# Editing a minibinder for a Malassezia ribosomal protein/NADH dehydrogenase domain-containing protein

Target sequence: MSSVLSKAFPAVVKEIRLHLSPTGTGSAGARKFLETNYKTIKQNNPNLPFLVREAEKTPARLIMRMERGAERDVDINALEPRAIEKKIAELLK

Starting binder: SLEELDKIAEEVSKLSPEEAAKRLVEMVKEAKDYEERLLVYIAMGELKKRIGKDEFMKLAKEAKMDERLIAVVLESN

Backbone model:
Amino acid sequence: MSSVLSKAFPAVVKEIRLHLSPTGTGSAGARKFLETNYKTIKQNNPNLPFLVREAEKTPARLIMRMERGAERDVDINALEPRAIEKKIAELLK
Amino acid sequence: SLEELDKIAEEVSKLSPEEAAKRLVEMVKEAKDYEERLLVYIAMGELKKRIGKDEFMKLAKEAKMDERLIAVVLESN
């Protein structure tokens, strides 16, 4: 299956941050996404900072830091892992 | 790191399910940052897959795992 995660992210991507709740249902997809894809992401991007911040009531959100400090972000709350993957692909366009 | 994930998986695979649950709870408490906790969460999910949801819930509660974390692991696949 072709997926945005199967290759290294473009070099313009300098950091990815995820905000999520450790127990909230709105973050269940984000937690599952990480569990399923962590190894693949790290294998394909060994030097890319991939930071996760937990807070009890935070809605799930993904932030992508680009060159020169530019940031792109997307609401991923309540999304299933595949939808999260699609959002990442959209941010990379 | 991938090496840390492999090390956790190997250590847990050598333990009985009861001892694995206890060790995983310790590892969560020892984690220095979220990446280390994520690796332990992945290993908890693997234990759940190995022994099933009901046995995982029983052993996790006996090991004093955070109830909210138990629920999260039980809901993941």

All structures and effects on binding described here come from computer prediction, with none measured.

## L38N/I42V

Is L38N/I42V predicted to improve or worsen binding? It worsens it greatly, leaving no reliable pose. In the incumbent, the best design so far, binder L38 rests against target L34 and Y38, and binder I42 against target E35 and Y38. Polar asparagine and shorter valine probably weaken this hydrophobic patch, though their effects cannot be separated.

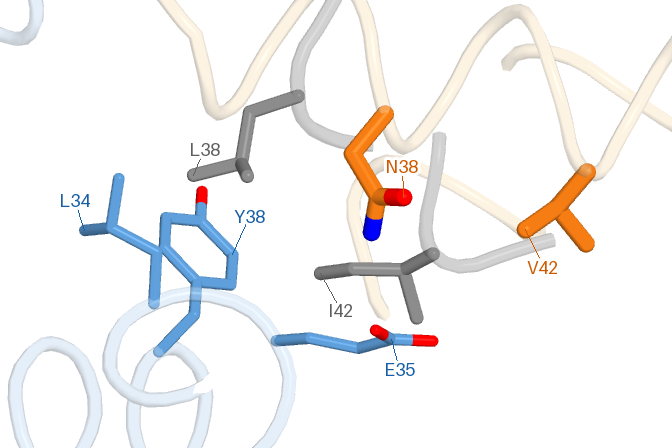
L38N/I42V near target L34, E35 and Y38, with old side chains gray, new ones orange and target residues blue. In every panel, a dashed line is a polar contact in that particular model; the discussion ignores those that don't recur across predictions.

## D6Q/I42R

Does D6Q/I42R make the binder bind better in the model? No, it binds far worse and cannot be placed with confidence. Binder D6 has no regular contact to lose, so suspicion falls on I42R, which puts a long, charged side chain where isoleucine meets the target's Y38 ring.

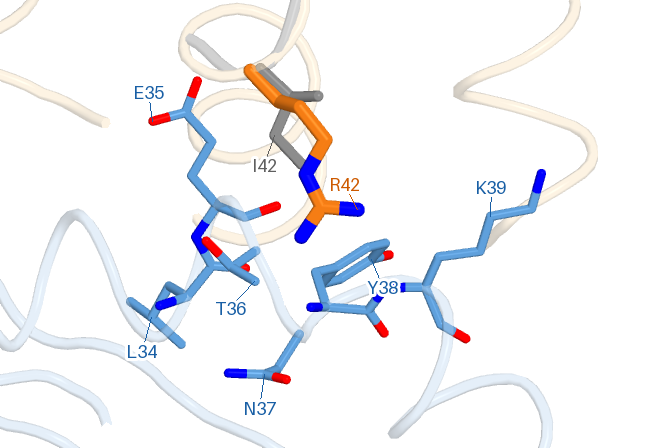
I42R laid onto the incumbent's pose, near target E35, Y38 and K39.

## Y34L/R68V/V72F/N77Q

What does Y34L/R68V/V72F/N77Q do to predicted affinity? Affinity drops sharply, and the pose becomes uncertain. Binder Y34 lies against target L34, V52 and E54, while the other edited residues make little or no contact. Losing that broad ring is a plausible cause, although any of the edits could contribute.

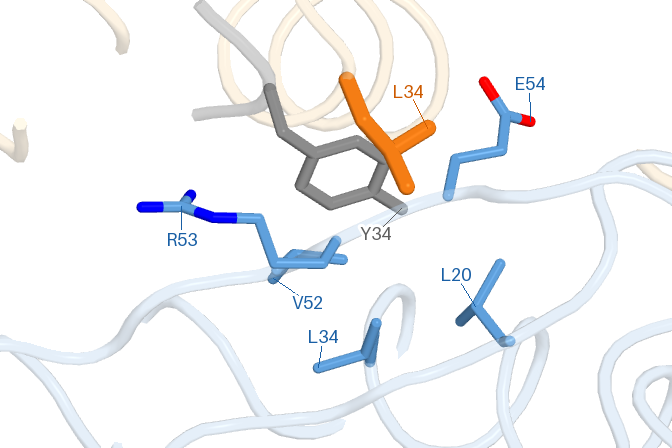
Y34L near target L20, L34, V52 and E54.

## Y34F/L38F/I42E/S76D

How does the Y34F/L38F/I42E/S76D mutant compare with the incumbent? It is predicted to bind much more weakly, with no dependable pose. Three interface residues on the binder's third helix change together: position 34 loses its hydroxyl, 38 gains a rigid ring, and 42 becomes charged. The result therefore cannot show whether phenylalanine alone would do at 34.

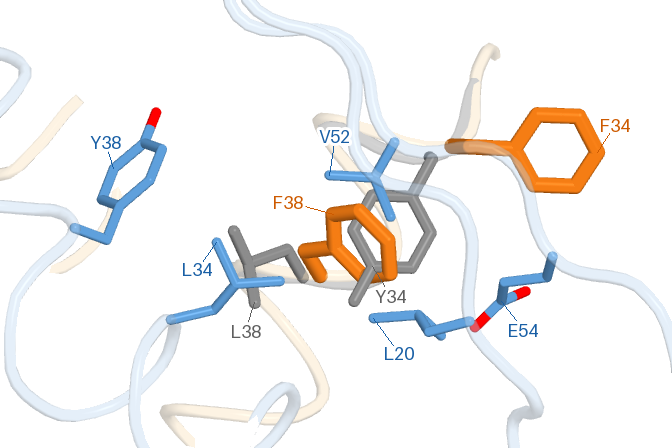
Y34F and L38F laid onto the incumbent's pose, near target L34, Y38, V52 and E54.

## N77Q

Would the N77Q mutant bind better or worse than the incumbent? Neither; the prediction is about the same. The binder's last residue only grazes target K32, whether it is asparagine or glutamine. Lengthening the amide side chain seems to add nothing, and N77 stays.

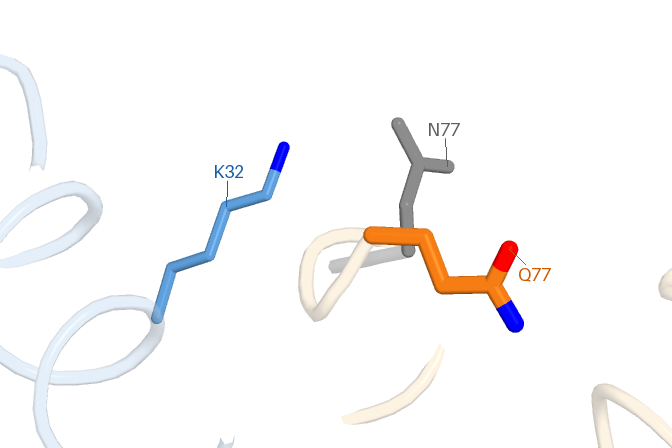
N77Q near target K32.

## L2E/I42V

Does L2E/I42V help or hurt modelled binding? It hurts, and no clear pose emerges. Binder L2, in the first helix, nestles against target K39, K42 and Q43. Glutamate might seem suited to those lysines, but leucine may be using their nonpolar stems. The accompanying I42V could also explain the loss.

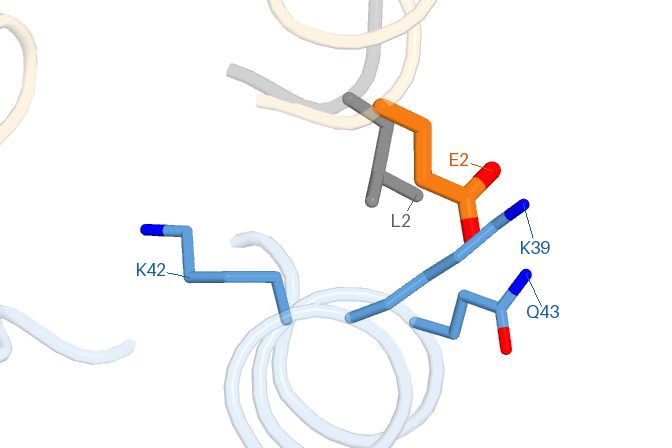
L2E laid onto the incumbent's pose, near target K39, K42 and Q43.

## L2F/E35Q

Is L2F/E35Q expected to strengthen binding? No, binding weakens and the pose is unreliable. Phenylalanine keeps binder position 2 hydrophobic but changes its size and shape. Binder E35 hydrogen-bonds to target Y38, and neutral glutamine generally accepts such a bond less strongly. Either edit could be responsible.

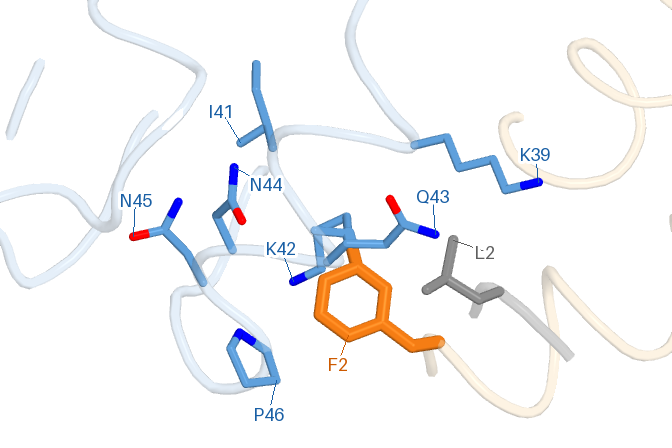
L2F near target K39, K42 and Q43.

## S76G

How does S76G affect computed affinity? It has no discernible effect. Binder position 76, in the terminal loop, brushes target K32 with or without its side chain. The serine hydroxyl apparently contributes little, and the incumbent stands.

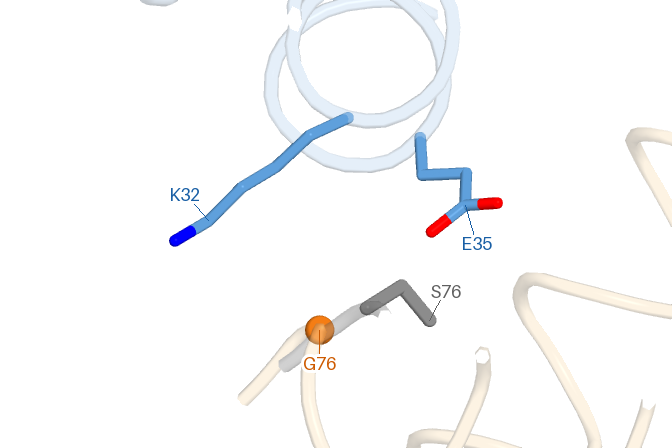
S76G near target K32 and E35.

## V72Y

How tightly is the V72Y mutant predicted to bind? About as tightly as the incumbent. Binder V72, in the fifth helix, has no lasting target contact, whereas tyrosine reaches target E35 and forms a hydrogen bond. The bond may merely replace one with water, and the edit is not carried forward.

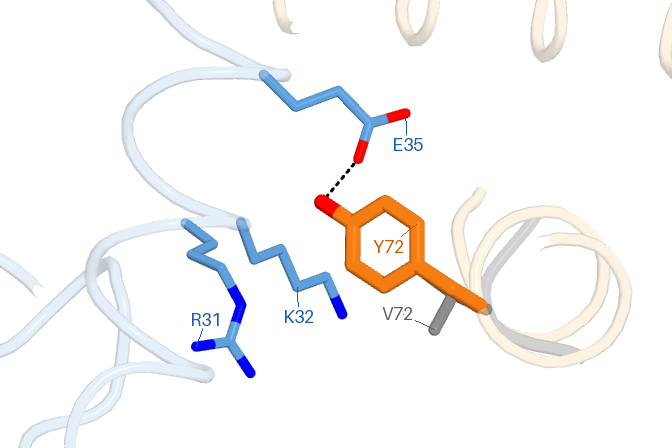
V72Y near target R31, K32 and E35, with the old binder laid onto the new pose.

## I42E

Would I42E leave the binder better or worse off? Worse, by prediction, and without a trustworthy pose. This edit isolates binder position 42, where isoleucine contacts target E35 and Y38. Glutamate presumably gives up hydrophobic packing, a loss that could also affect the valine and arginine mutants, and it may additionally repel target E35.

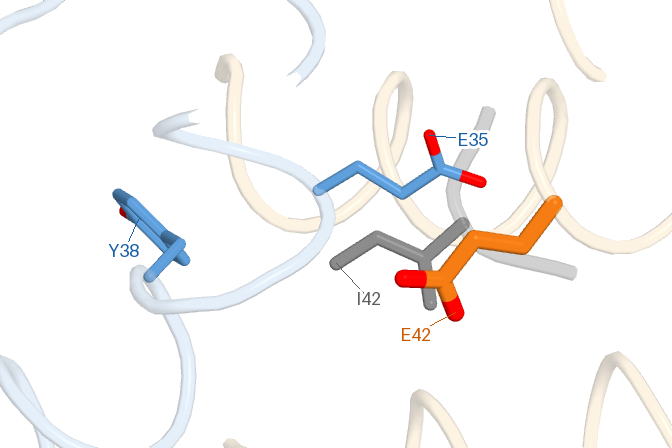
I42E near target E35 and Y38.

## Y34H/L38R/V72Q/S76T

Does Y34H/L38R/V72Q/S76T improve or worsen predicted binding? It worsens it severely, and the binder finds no definite placement. Histidine offers target L34 and V52 a smaller, more polar ring, while arginine brings charge to the patch formed by target L34 and Y38. These edits are likelier causes than the peripheral ones at binder 72 and 76.

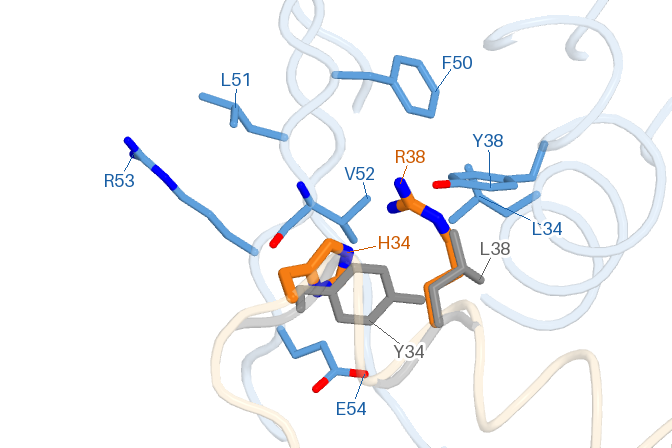
Y34H and L38R laid onto the incumbent's pose, near target L34, Y38, V52 and E54.

## R68E

Does R68E raise modelled binding? No, it stays about the same. Binder R68 only skims target T23, and glutamate makes no consistent contact. Tolerance of a charge reversal suggests that this position matters little in the current pose. R68 remains.

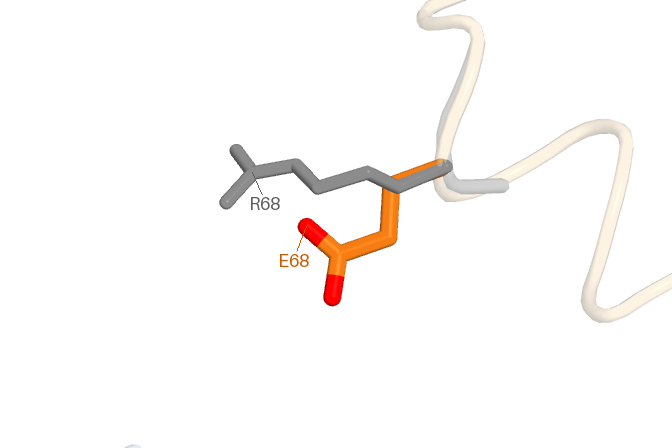
R68E with the old binder laid onto the new pose and no target residue close enough to draw.

## Y34N/E35M/I42V/V72A

What is the expected effect of Y34N/E35M/I42V/V72A on affinity? It falls steeply, with no convincing pose. The binder loses the ring that covers target L34 and V52, the carboxylate that bonds to target Y38, and some bulk at position 42. These losses may add up, but none can be singled out.

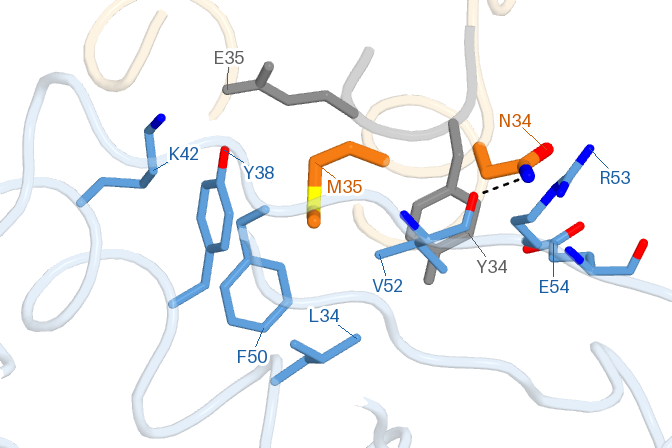
Y34N and E35M near target L34, Y38, V52 and E54.

## D6Y/L38M/G45R/N77Q

How does the D6Y/L38M/G45R/N77Q mutant bind relative to the incumbent? It is predicted to bind more tightly and becomes the new incumbent. Binder M38 keeps leucine's contacts with target L34 and Y38 and adds target E35, perhaps because methionine is both nonpolar and flexible. Two binder positions that lacked partners gain them: Y6 hydrogen-bonds to target Q43, and R45 forms a salt bridge with target E35.

Binder Q77 loses the faint touch on target K32. N77Q was neutral alone, so the gain probably lies among the other three edits.

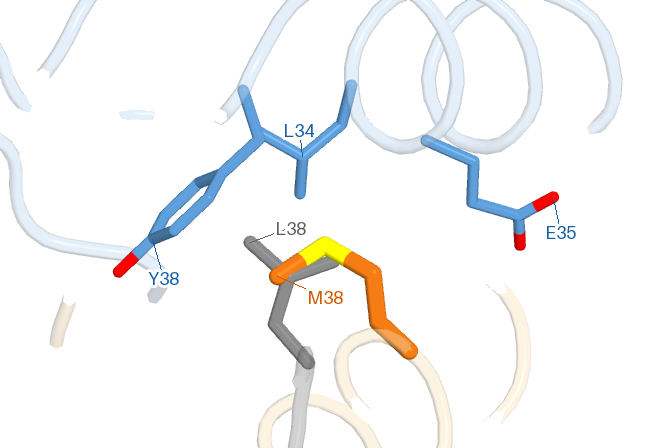
L38M near target L34, E35 and Y38.

## R37M

Would the R37M mutant bind better or worse in the model? Far worse, with the pose in doubt. Binder R37 only lightly touches target P22 and E54 in the incumbent, which hardly explains so large a loss. It does form a salt bridge with target E54 in the starting design, so its positive charge may matter more than the present contacts suggest.

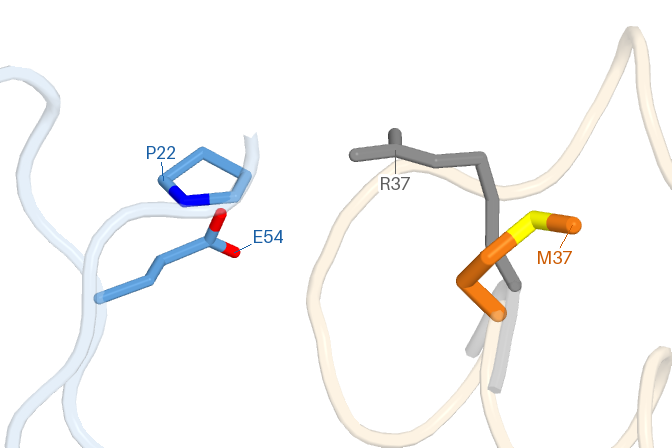
R37M laid onto the incumbent's pose, near target P22 and E54.

## Y34E/I42K

Is Y34E/I42K predicted to help or harm binding? It harms it greatly, and no firm pose remains. Binder Y34 now rests on target L20, P22 and R31, hydrogen-bonds to target E35, and makes a backbone hydrogen bond with target E54. Glutamate removes the ring and brings negative charge near those acids. Lysine at binder 42 again replaces hydrophobic packing with charge, so both edits are suspect.

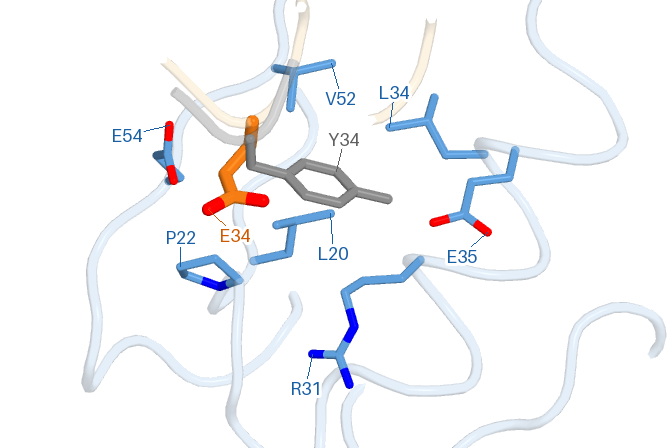
Y34E laid onto the incumbent's pose, near target L20, P22, R31, E35 and E54.

## S16P/K64G

Does S16P/K64G make for better computed binding? Yes, much better, and this mutant becomes the incumbent. Both positions lie in binder loops and have no stable target contact before or after, but the pose shifts. Binder Y34 gains packing against target L34, binder E35 against target V52, and binder R68 against target T23. Meanwhile, binder S1 loses its backbone hydrogen bond to target Y38, and binder L2 and L5 let go of target Q43 and K39, respectively.

Proline restricts the backbone and glycine permits unusual turns, so the edits may act through the binder's shape. Neither is tested alone.

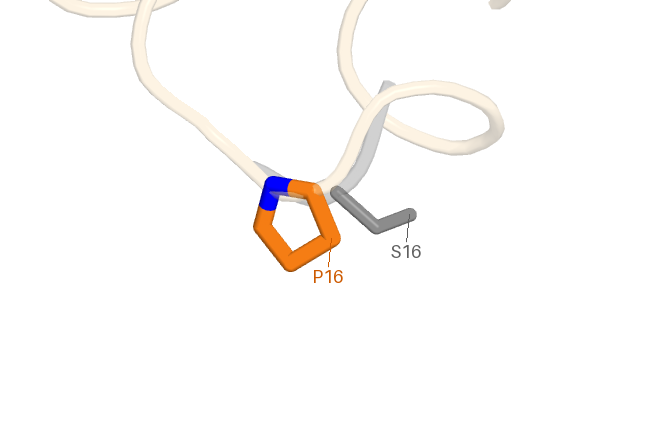
S16P with the old binder laid onto the new pose and no target residue close enough to draw.

## V12A/Q77Y

How does V12A/Q77Y change predicted affinity? Affinity increases, and both edits are kept. In the shifted pose, binder Q77 hydrogen-bonds to target E35. Tyrosine instead lies against target K32 and E35 and hydrogen-bonds to the K32 backbone, a role suited to a broad ring with a polar tip. Binder position 12 stays out of contact, making Q77Y the likelier contributor, though V12A could act through the fold.

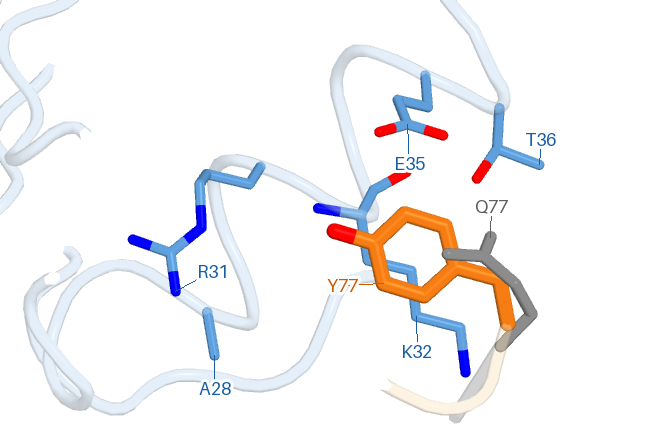
Q77Y near target R31, K32 and E35.

## L39I

How does the L39I mutant compare with the incumbent in modelled binding? It binds more tightly and takes over as incumbent. Binder L39 originally contacts target Y38, but by now neither leucine nor isoleucine here touches the target consistently. Elsewhere, binder Y6 gains packing against target K39, and binder E35 a hydrogen bond to the backbone of target V52. The different branching may adjust how the third helix sits, an indirect effect that the contacts cannot establish.

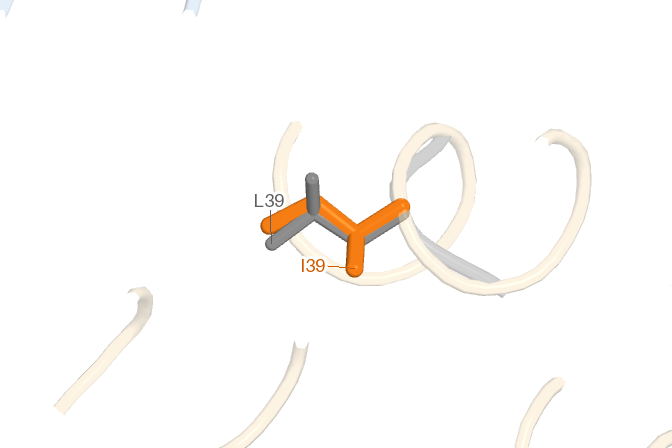
L39I, with no target residue close enough to draw.

## The resulting design and what the target favors

The best design carries D6Y/V12A/S16P/L38M/L39I/G45R/K64G/N77Y. It has a confidently modelled interface and is predicted to bind far better than the starting binder.

Final binder: SLEELYKIAEEASKLPPEEAAKRLVEMVKEAKDYEERMIVYIAMRELKKRIGKDEFMKLAKEAGMDERLIAVVLESY

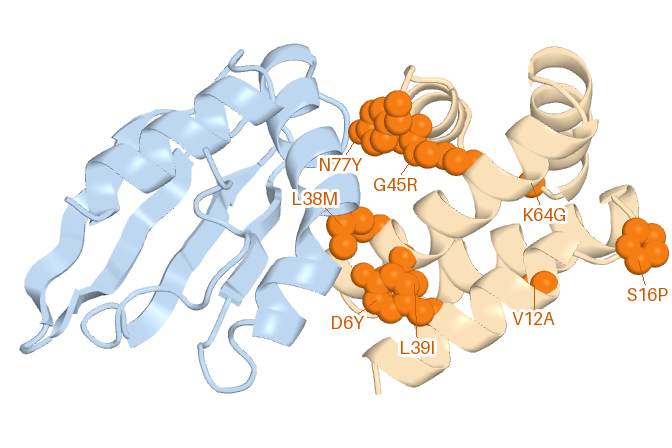
The whole final complex, with the target pale blue, the binder pale orange and side chains that differ from the start as orange spheres.

The predictions favor an interface centered on the binder's third helix. Tyrosine at 34 covers target L20, R31, L34, V52 and E54. A flexible hydrophobe at 38, here methionine, fits against target L34, E35 and Y38, with isoleucine at 42 against target E35. Polar partners surround this core: binder E35 bonds to the target's V52 backbone, while binder R37 and R45 pair with target E54 and E35, respectively.

At the edges, binder L2 rests on target Y38, binder Y6 on target K39, binder V72 on target T23 and R31, and binder Y77 on target R31, K32 and E35. Binder R68 and E75 form salt bridges with target E56 and R31, respectively, although edits at 68 and 72 were neutral in the original pose. Away from the interface, the predictions favor P16 with G64, and isoleucine at 39.

They argue most directly against replacing binder R37 with methionine or I42 with glutamate. Every mutant that changes binder Y34, otherwise replaces I42, or puts a polar or aromatic residue at 38 also fares worse in the model, though always with other edits present. The safest reading is to preserve the hydrophobic core and its flanking charges while exploring the loops and rim.